The target is an EVE domain-containing protein.

Target sequence: MGKRWLVKTEPSEYSFSDLVRDERTRWDGVSNPLARKNLAAMTRGDEVLFYHTGGEKAVVGTARVGAAAGGEVELVAGAALPRPVGLAELKADKELARWELVRLPRLSVLPVTDGQWAAVMTKAKKAPKS

Starting binder sequence: SREEYLEMYENLETLDLLELYSEAADFSEEVGKKKYKRLGKKAAKYYEAGDEEKVRATYREMLEERIAELQ

A model of the two together, with the target as the first chain:
Amino acid sequence: MGKRWLVKTEPSEYSFSDLVRDERTRWDGVSNPLARKNLAAMTRGDEVLFYHTGGEKAVVGTARVGAAAGGEVELVAGAALPRPVGLAELKADKELARWELVRLPRLSVLPVTDGQWAAVMTKAKKAPKS
Amino acid sequence: SREEYLEMYENLETLDLLELYSEAADFSEEVGKKKYKRLGKKAAKYYEAGDEEKVRATYREMLEERIAELQ
């Protein structure tokens, strides 16, 4: 049974393009107690949403968990989303109101339910509202 | 931003013990001022004691002080 997660990064420090270039990376530098607990729950093959903080504030791509032991996690590059899915768009969806991405804006490693994942993927396949 | 602190203030009752402590810990690291470091240490003490309501009250104080600062 695979789990799903979201990780946040400041793109000027480490972007999704950097992950694609590197193919894989250690996801280190996480000290927050809840984020550490979430990292410790990751296992190889888990699916990951990759989120850019700062001015972008959007889910931009996917990754998978590679090596994972004792909270030491490797991420493996997945694919870019068809388009980024912005935080404002996600906050407007009342079905996502309980998601940690919405409730806990500082949390950098968080779980994603099947429904939350599907909502992101569905939004990524549609043109943003203009 | 002040809006982000206000959103968290409005959602304080939705957080459990670990969520409260995690937010308080990040807050004290981010802002870095002496009073927030002291409140962060206070939150850690209450967290170690398992006292969710005291962690919540401590984090509420941190948010109220920050919201006032960011007028």

Every structure and binding outcome here is a computed prediction, with nothing measured.

Q: The starting design, our first baseline, has no reliable pose on the target, so its contacts are unknown. Which way does predicted binding move with leucine in place of Glu19, in the binder's second helix?

A: Downward. Trading a charge for a hydrophobic side chain leaves the pose uncertain, with no contacts to explain the drop.

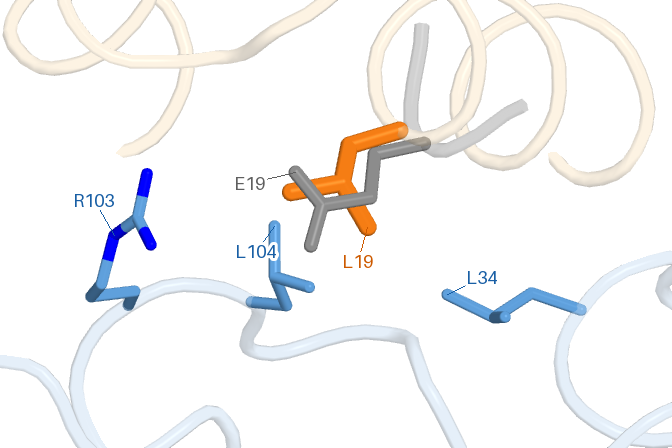
Leucine (orange) in place of Glu19 (gray), with target Leu34, Arg103 and Leu104 (blue). Throughout, dashed lines are the polar contacts of just the one model drawn; the text counts only contacts that most of the models share.

Q: How does a design with glutamate in place of Ala68, in the binder's fourth helix, compare with the baseline?

A: Its predicted affinity is a close match. The added charge brings no clear pose, and Ala68 stays.

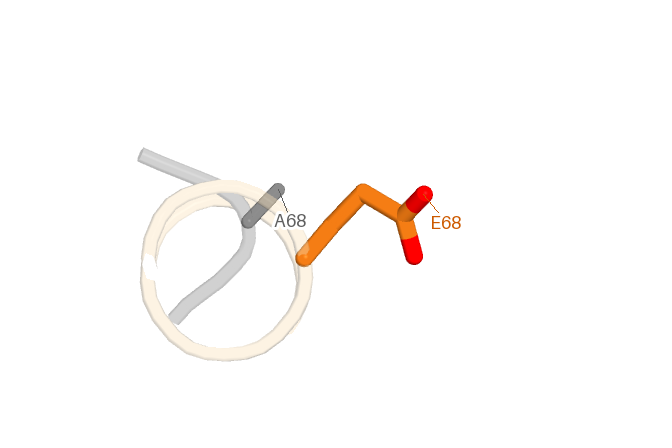
Glutamate in place of Ala68, with no target residue near enough to draw.

Q: With valine in place of Leu18, in the binder's second helix, is binding tightened or loosened?

A: Loosened, going by the prediction. Valine is smaller and less suited to helices, which may matter, but there is no dependable pose to confirm it.

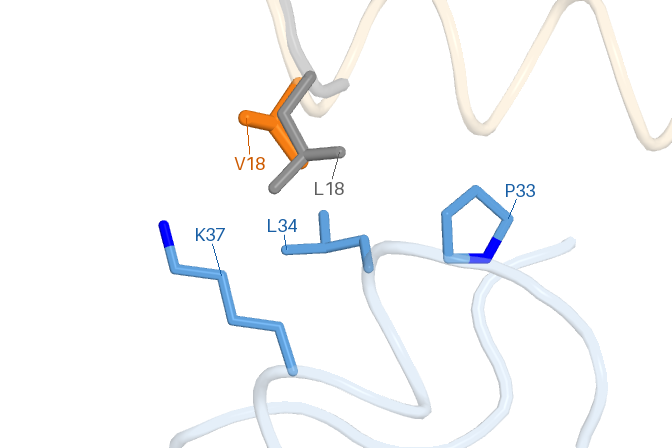
Valine in place of Leu18, with target Pro33, Leu34 and Lys37.

Q: What does serine in place of Asp26, in the binder's second helix, do to binding?

A: It enhances predicted binding, and a defined pose appears. Ser26 hydrogen-bonds to target Asn32 and rests against target Arg106, suggesting that a small, neutral polar group fits well between them. This becomes the baseline.

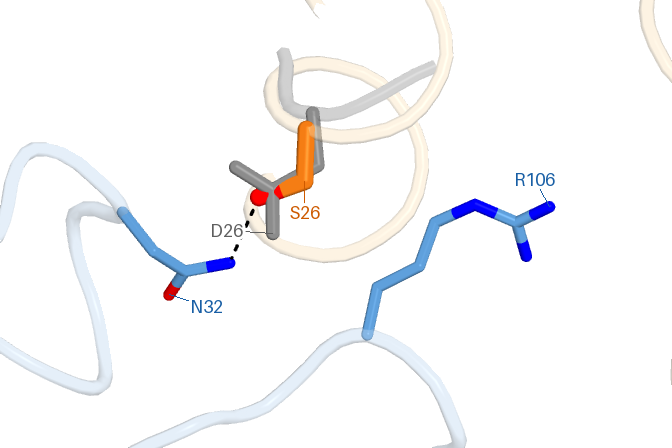
Serine in place of Asp26, with target Asn32 and Arg106.

Q: Next door, the binder's Ala25 only grazes target Pro33. Does tyrosine in place of Ala25 compromise binding?

A: No, it is a large predicted improvement, and it is kept. Tyr25 hydrogen-bonds to target Ser31 and lies across target Ser31, Asn32 and Pro33. Its ring probably covers surface that alanine's methyl group cannot reach.

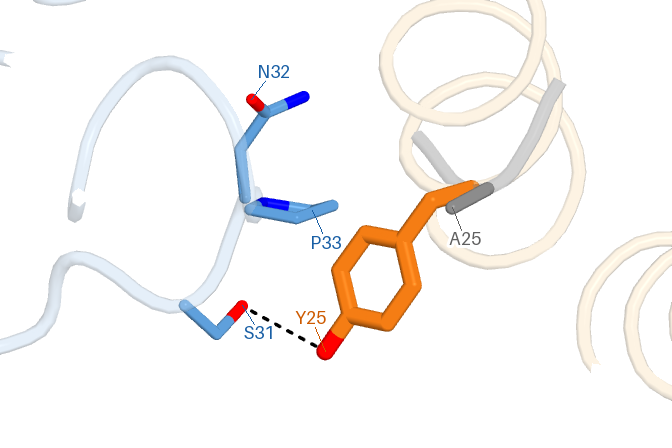
Tyrosine in place of Ala25, with target Ser31, Asn32 and Pro33.

Q: The binder's Tyr5 (first helix) and Phe27 (second) lean on target Arg106, and Tyr5 also hydrogen-bonds to it. Binder Glu19 forms a salt bridge with target Arg103, touches target Leu104 and sits near the like charge of target Glu100. Where does binding go with leucine in place of Tyr5, aspartate in place of Glu19 and tyrosine in place of Phe27?

A: Sharply downward in the prediction, with no reliable pose. Leucine cannot make tyrosine's side-chain hydrogen bond, and aspartate has less reach than glutamate, but no single replacement can be blamed.

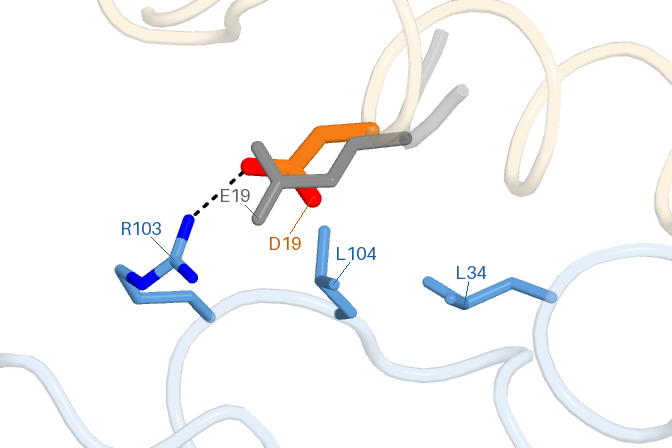
Aspartate in place of Glu19, with target Leu34, Arg103 and Leu104.

Q: Binder Leu15, in a loop, joins Glu19 against target Leu104. In the second helix, Tyr21 meets target Pro33, and Ser22 hydrogen-bonds with target Asn32 and Leu34. How does a design with methionine in place of Leu15, glycine in place of Glu19, phenylalanine in place of Tyr21 and lysine in place of Ser22 compare with the baseline?

A: It falls far short in predicted affinity, and the pose becomes uncertain. Glycine gives up the salt bridge and lysine may crowd serine's niche, though the four effects cannot be separated.

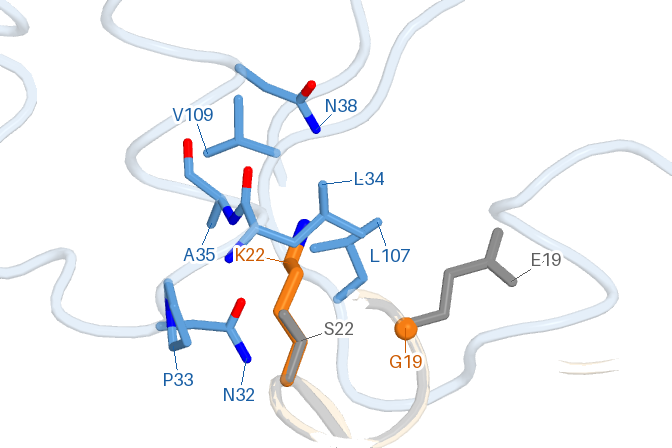
Lysine in place of Ser22 and glycine in place of Glu19, overlaid on the earlier pose, with target Asn32, Pro33, Leu34, Ala35, Asn38, Leu107 and Val109.

Q: Is binding tightened or loosened by alanine in place of Tyr21, the binder residue resting on target Pro33?

A: Greatly loosened, according to the model. Ala21 hardly reaches the proline. Aromatic rings pack well against proline, and losing that fit is the likely cost.

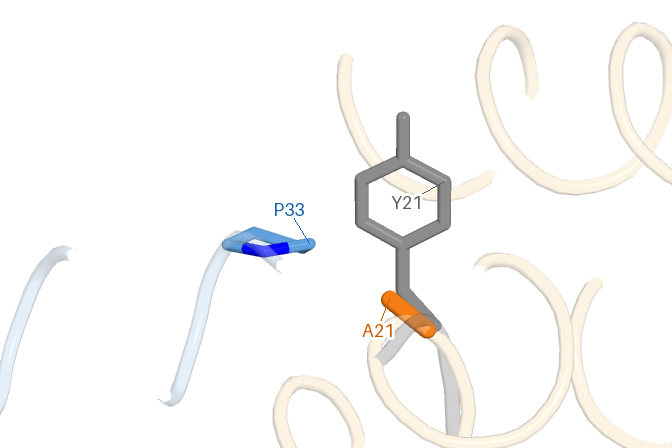
Alanine in place of Tyr21, with target Pro33.

Q: In the binder's first helix, Met8 touches target Pro105 and Asn11 has no lasting contact. Binder Leu15 meets target Leu104, while Tyr59, in the fourth helix, brushes target Arg106. What happens with serine in place of Met8, glutamine in place of Asn11, glutamate in place of Leu15 and phenylalanine in place of Tyr59?

A: Predicted binding improves, and all four enter the baseline. Ser8 hydrogen-bonds to target Arg106, while binder Tyr5 loses its bond and packing there. Gln11 touches target Pro105 and hydrogen-bonds to the backbone of target Arg103. Glu15 and Phe59 make no steady contact. The new bonds may outweigh the losses, but the credit belongs to the group.

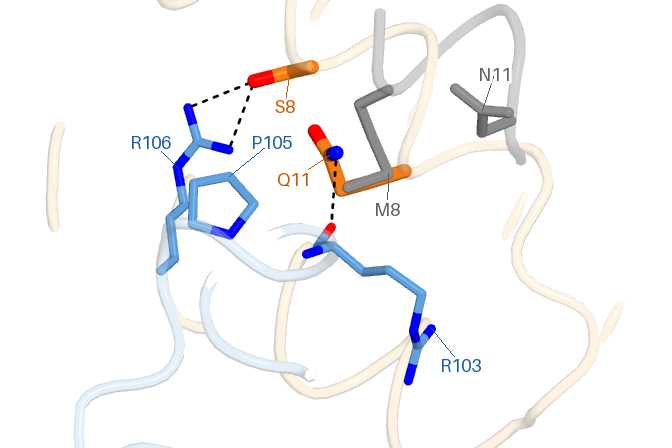
Serine in place of Met8 and glutamine in place of Asn11, with target Arg103, Pro105 and Arg106.

Q: Binder Glu23, in the second helix, lies against target Leu104 and holds target Arg106 through a salt bridge and a hydrogen bond to its backbone. Binder Ser8 bonds to that arginine, Tyr5 skims it, and Tyr21 covers target Pro33. Is binding compromised by phenylalanine in place of Tyr5, glycine in place of Ser8, aspartate in place of Tyr21 and serine in place of Glu23?

A: Yes, severely in the prediction, and no clear pose survives. Weakening the arginine and proline contacts together is a plausible cause.

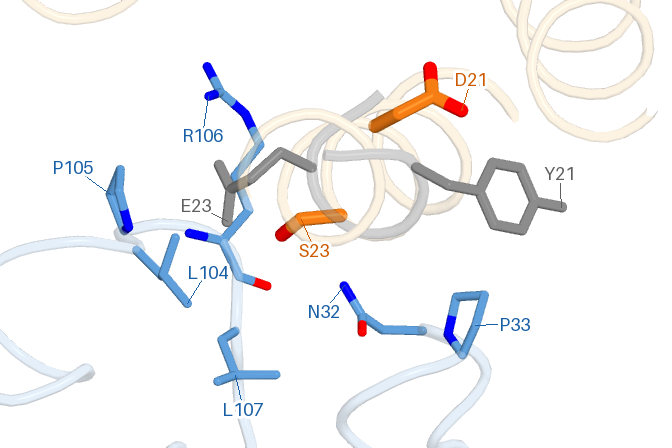
Serine in place of Glu23 and aspartate in place of Tyr21, overlaid on the earlier pose, with target Asn32, Pro33 and Leu104 through Leu107.

Q: The binder's Ser8, Glu23 and Phe27 all contact target Arg106, and its Glu19 pairs with target Arg103. Which way does binding move with asparagine in place of Ser8, leucine in place of Glu19, alanine in place of Glu23 and methionine in place of Phe27?

A: Steeply downward, as computed, with no trustworthy pose. Removing an acidic partner from each arginine probably contributes, although the other replacements may too.

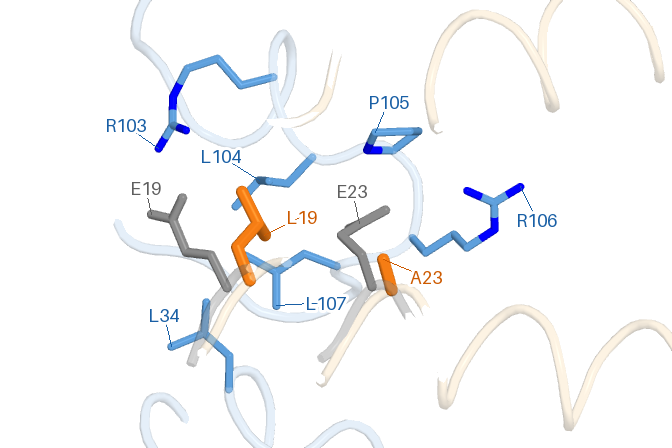
Leucine in place of Glu19 and alanine in place of Glu23, overlaid on the earlier pose, with target Leu34 and Arg103 through Leu107.

Q: On the binder's second helix, Glu23 and Glu30 form salt bridges with target Arg106, while Tyr25 covers target Ser31 through Pro33. How does a design with glutamine in place of Glu23, lysine in place of Tyr25 and arginine in place of Glu30 compare with the baseline?

A: Its predicted affinity is far lower, and its placement is uncertain. Two negative charges leave and two positive ones arrive, which could repel the target's arginine. The missing ring may add to the loss.

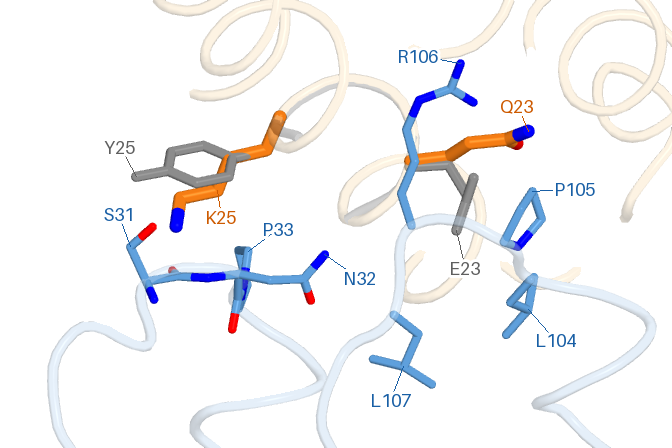
Glutamine in place of Glu23 and lysine in place of Tyr25, overlaid on the earlier pose, with target Ser31 through Pro33 and Leu104 through Leu107.

Q: In the current baseline, binder Tyr21 still rests on target Pro33. Does alanine in place of Tyr21 tighten or loosen binding here?

A: It loosens predicted binding greatly, and this time the pose is unreliable too. A large loss in two backgrounds suggests that this ring is an anchor.

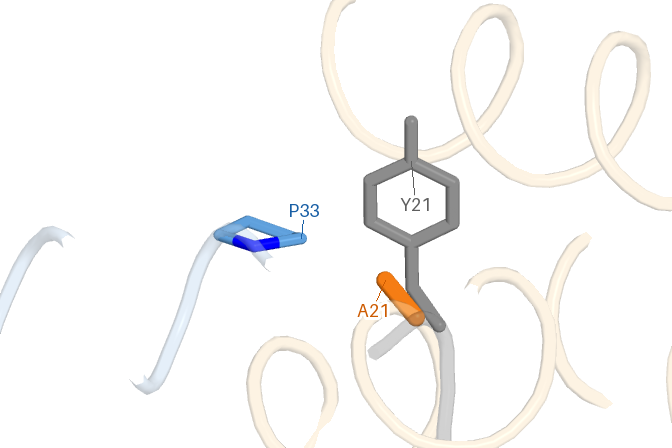
Alanine in place of Tyr21, with target Pro33.

Q: Arg66, in the binder's fourth helix, has no steady contact with the target. What does isoleucine in place of Arg66 do?

A: It badly impairs modelled binding and leaves no dependable pose. The contacts do not explain this, though an effect on the binder's own fold is possible.

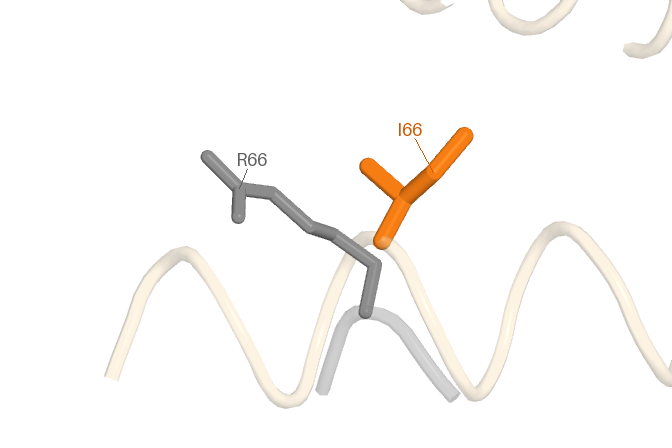
Isoleucine in place of Arg66, overlaid on the earlier pose, with no target residue near enough to draw.

Q: Binder Glu19 touches target Leu104 and has both an opposite charge, target Arg103, and a like charge, target Glu100, nearby. Does leucine in place of Glu19 compromise binding in this baseline?

A: Yes, the predicted loss is large. Leu19 nestles against target Leu34 and Leu104, and binder Leu18 gains contact with target Lys37, but the salt bridge disappears. Binder Gln11 also slips off target Pro105, and binder Glu23 loses its bond to the backbone of target Arg106. The extra packing apparently cannot make up for these losses.

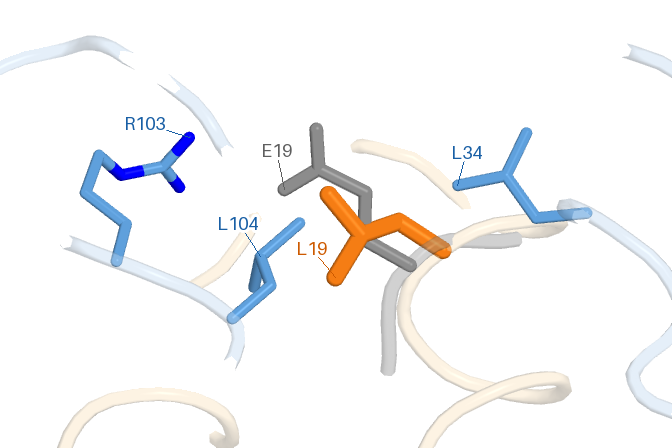
Leucine in place of Glu19, with target Leu34, Arg103 and Leu104.

Q: The binder's Leu12 (first helix), Glu52 and Glu65 (both fourth) have no lasting target contacts. Where does binding go with isoleucine in place of Leu12, lysine in place of Glu52 and methionine in place of Glu65?

A: Upward in the prediction, so all three join the baseline. None of the new residues steadily touches the target either, leaving the gain unexplained by contacts.

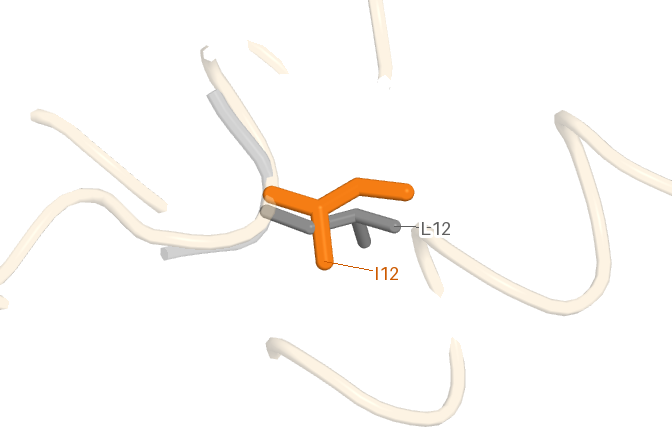
Isoleucine in place of Leu12, with no target residue near enough to draw.

Q: Binder Ser26 hydrogen-bonds to target Asn32 and touches target Arg106. How does a design with aspartate in place of Ser26 compare with the baseline?

A: It falls short in predicted affinity, so serine stays. Asp26 keeps both contacts and also presses against target Asn32, but forms no salt bridge. Binder Ser22 gains a hydrogen bond to target Asn32 and packing against target Leu34, while losing its bond to that leucine's backbone. Perhaps confining a charge here costs more than it returns, which would also fit serine's earlier advantage.

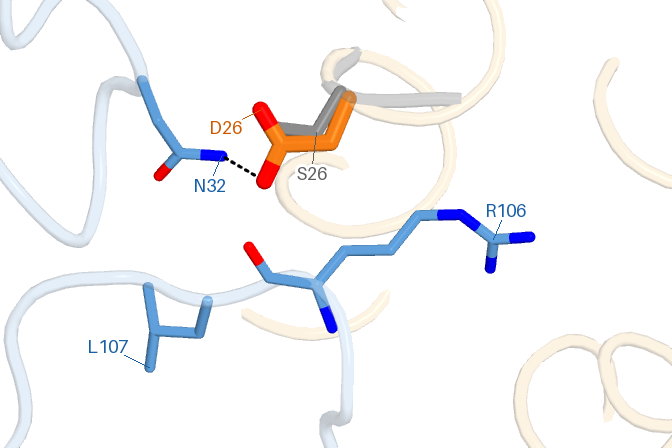
Aspartate in place of Ser26, with target Asn32, Arg106 and Leu107.

The best design carries Ser8, Gln11, Ile12, Glu15, Tyr25, Ser26, Lys52, Phe59 and Met65. Its interface is confidently modelled, and it is predicted to bind far better than the start.

Final binder sequence: SREEYLESYEQIETEDLLELYSEAYSFSEEVGKKKYKRLGKKAAKYYEAGDKEKVRATFREMLEMRIAELQ

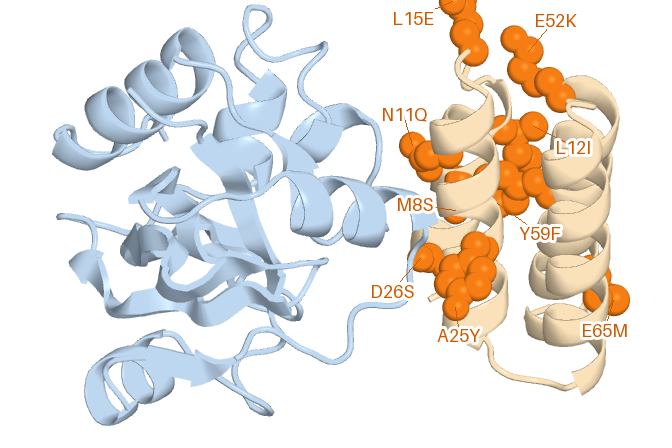
The final complex, with the target pale blue, the binder pale orange and side chains that differ from the start as orange spheres.

The predictions favor a binder whose second helix spans two target patches. At target Ser31 through Leu34, they favor tyrosines at binder positions 21 and 25 and a small, neutral serine at 26, each supported by single replacements. Binder Leu18 adds packing there, and Ser22 adds hydrogen bonds.

At target Arg103 through Arg106, they favor acidic partners: binder Glu19 for the first arginine, and Glu23 and Glu30 for the second. Binder Ser8 and Gln11 supply hydrogen bonds and Phe27 supplies packing, while elsewhere binder Glu4 pairs with target Lys57. Of these, only Glu19 is tested alone.

The predictions argue against shrinking the binder's Tyr21 or Tyr25, putting leucine at 19 or aspartate at 26, and stripping away the acids around target Arg106. They also favor keeping binder Arg66, a reminder that a residue with no steady target contact is not necessarily free to change.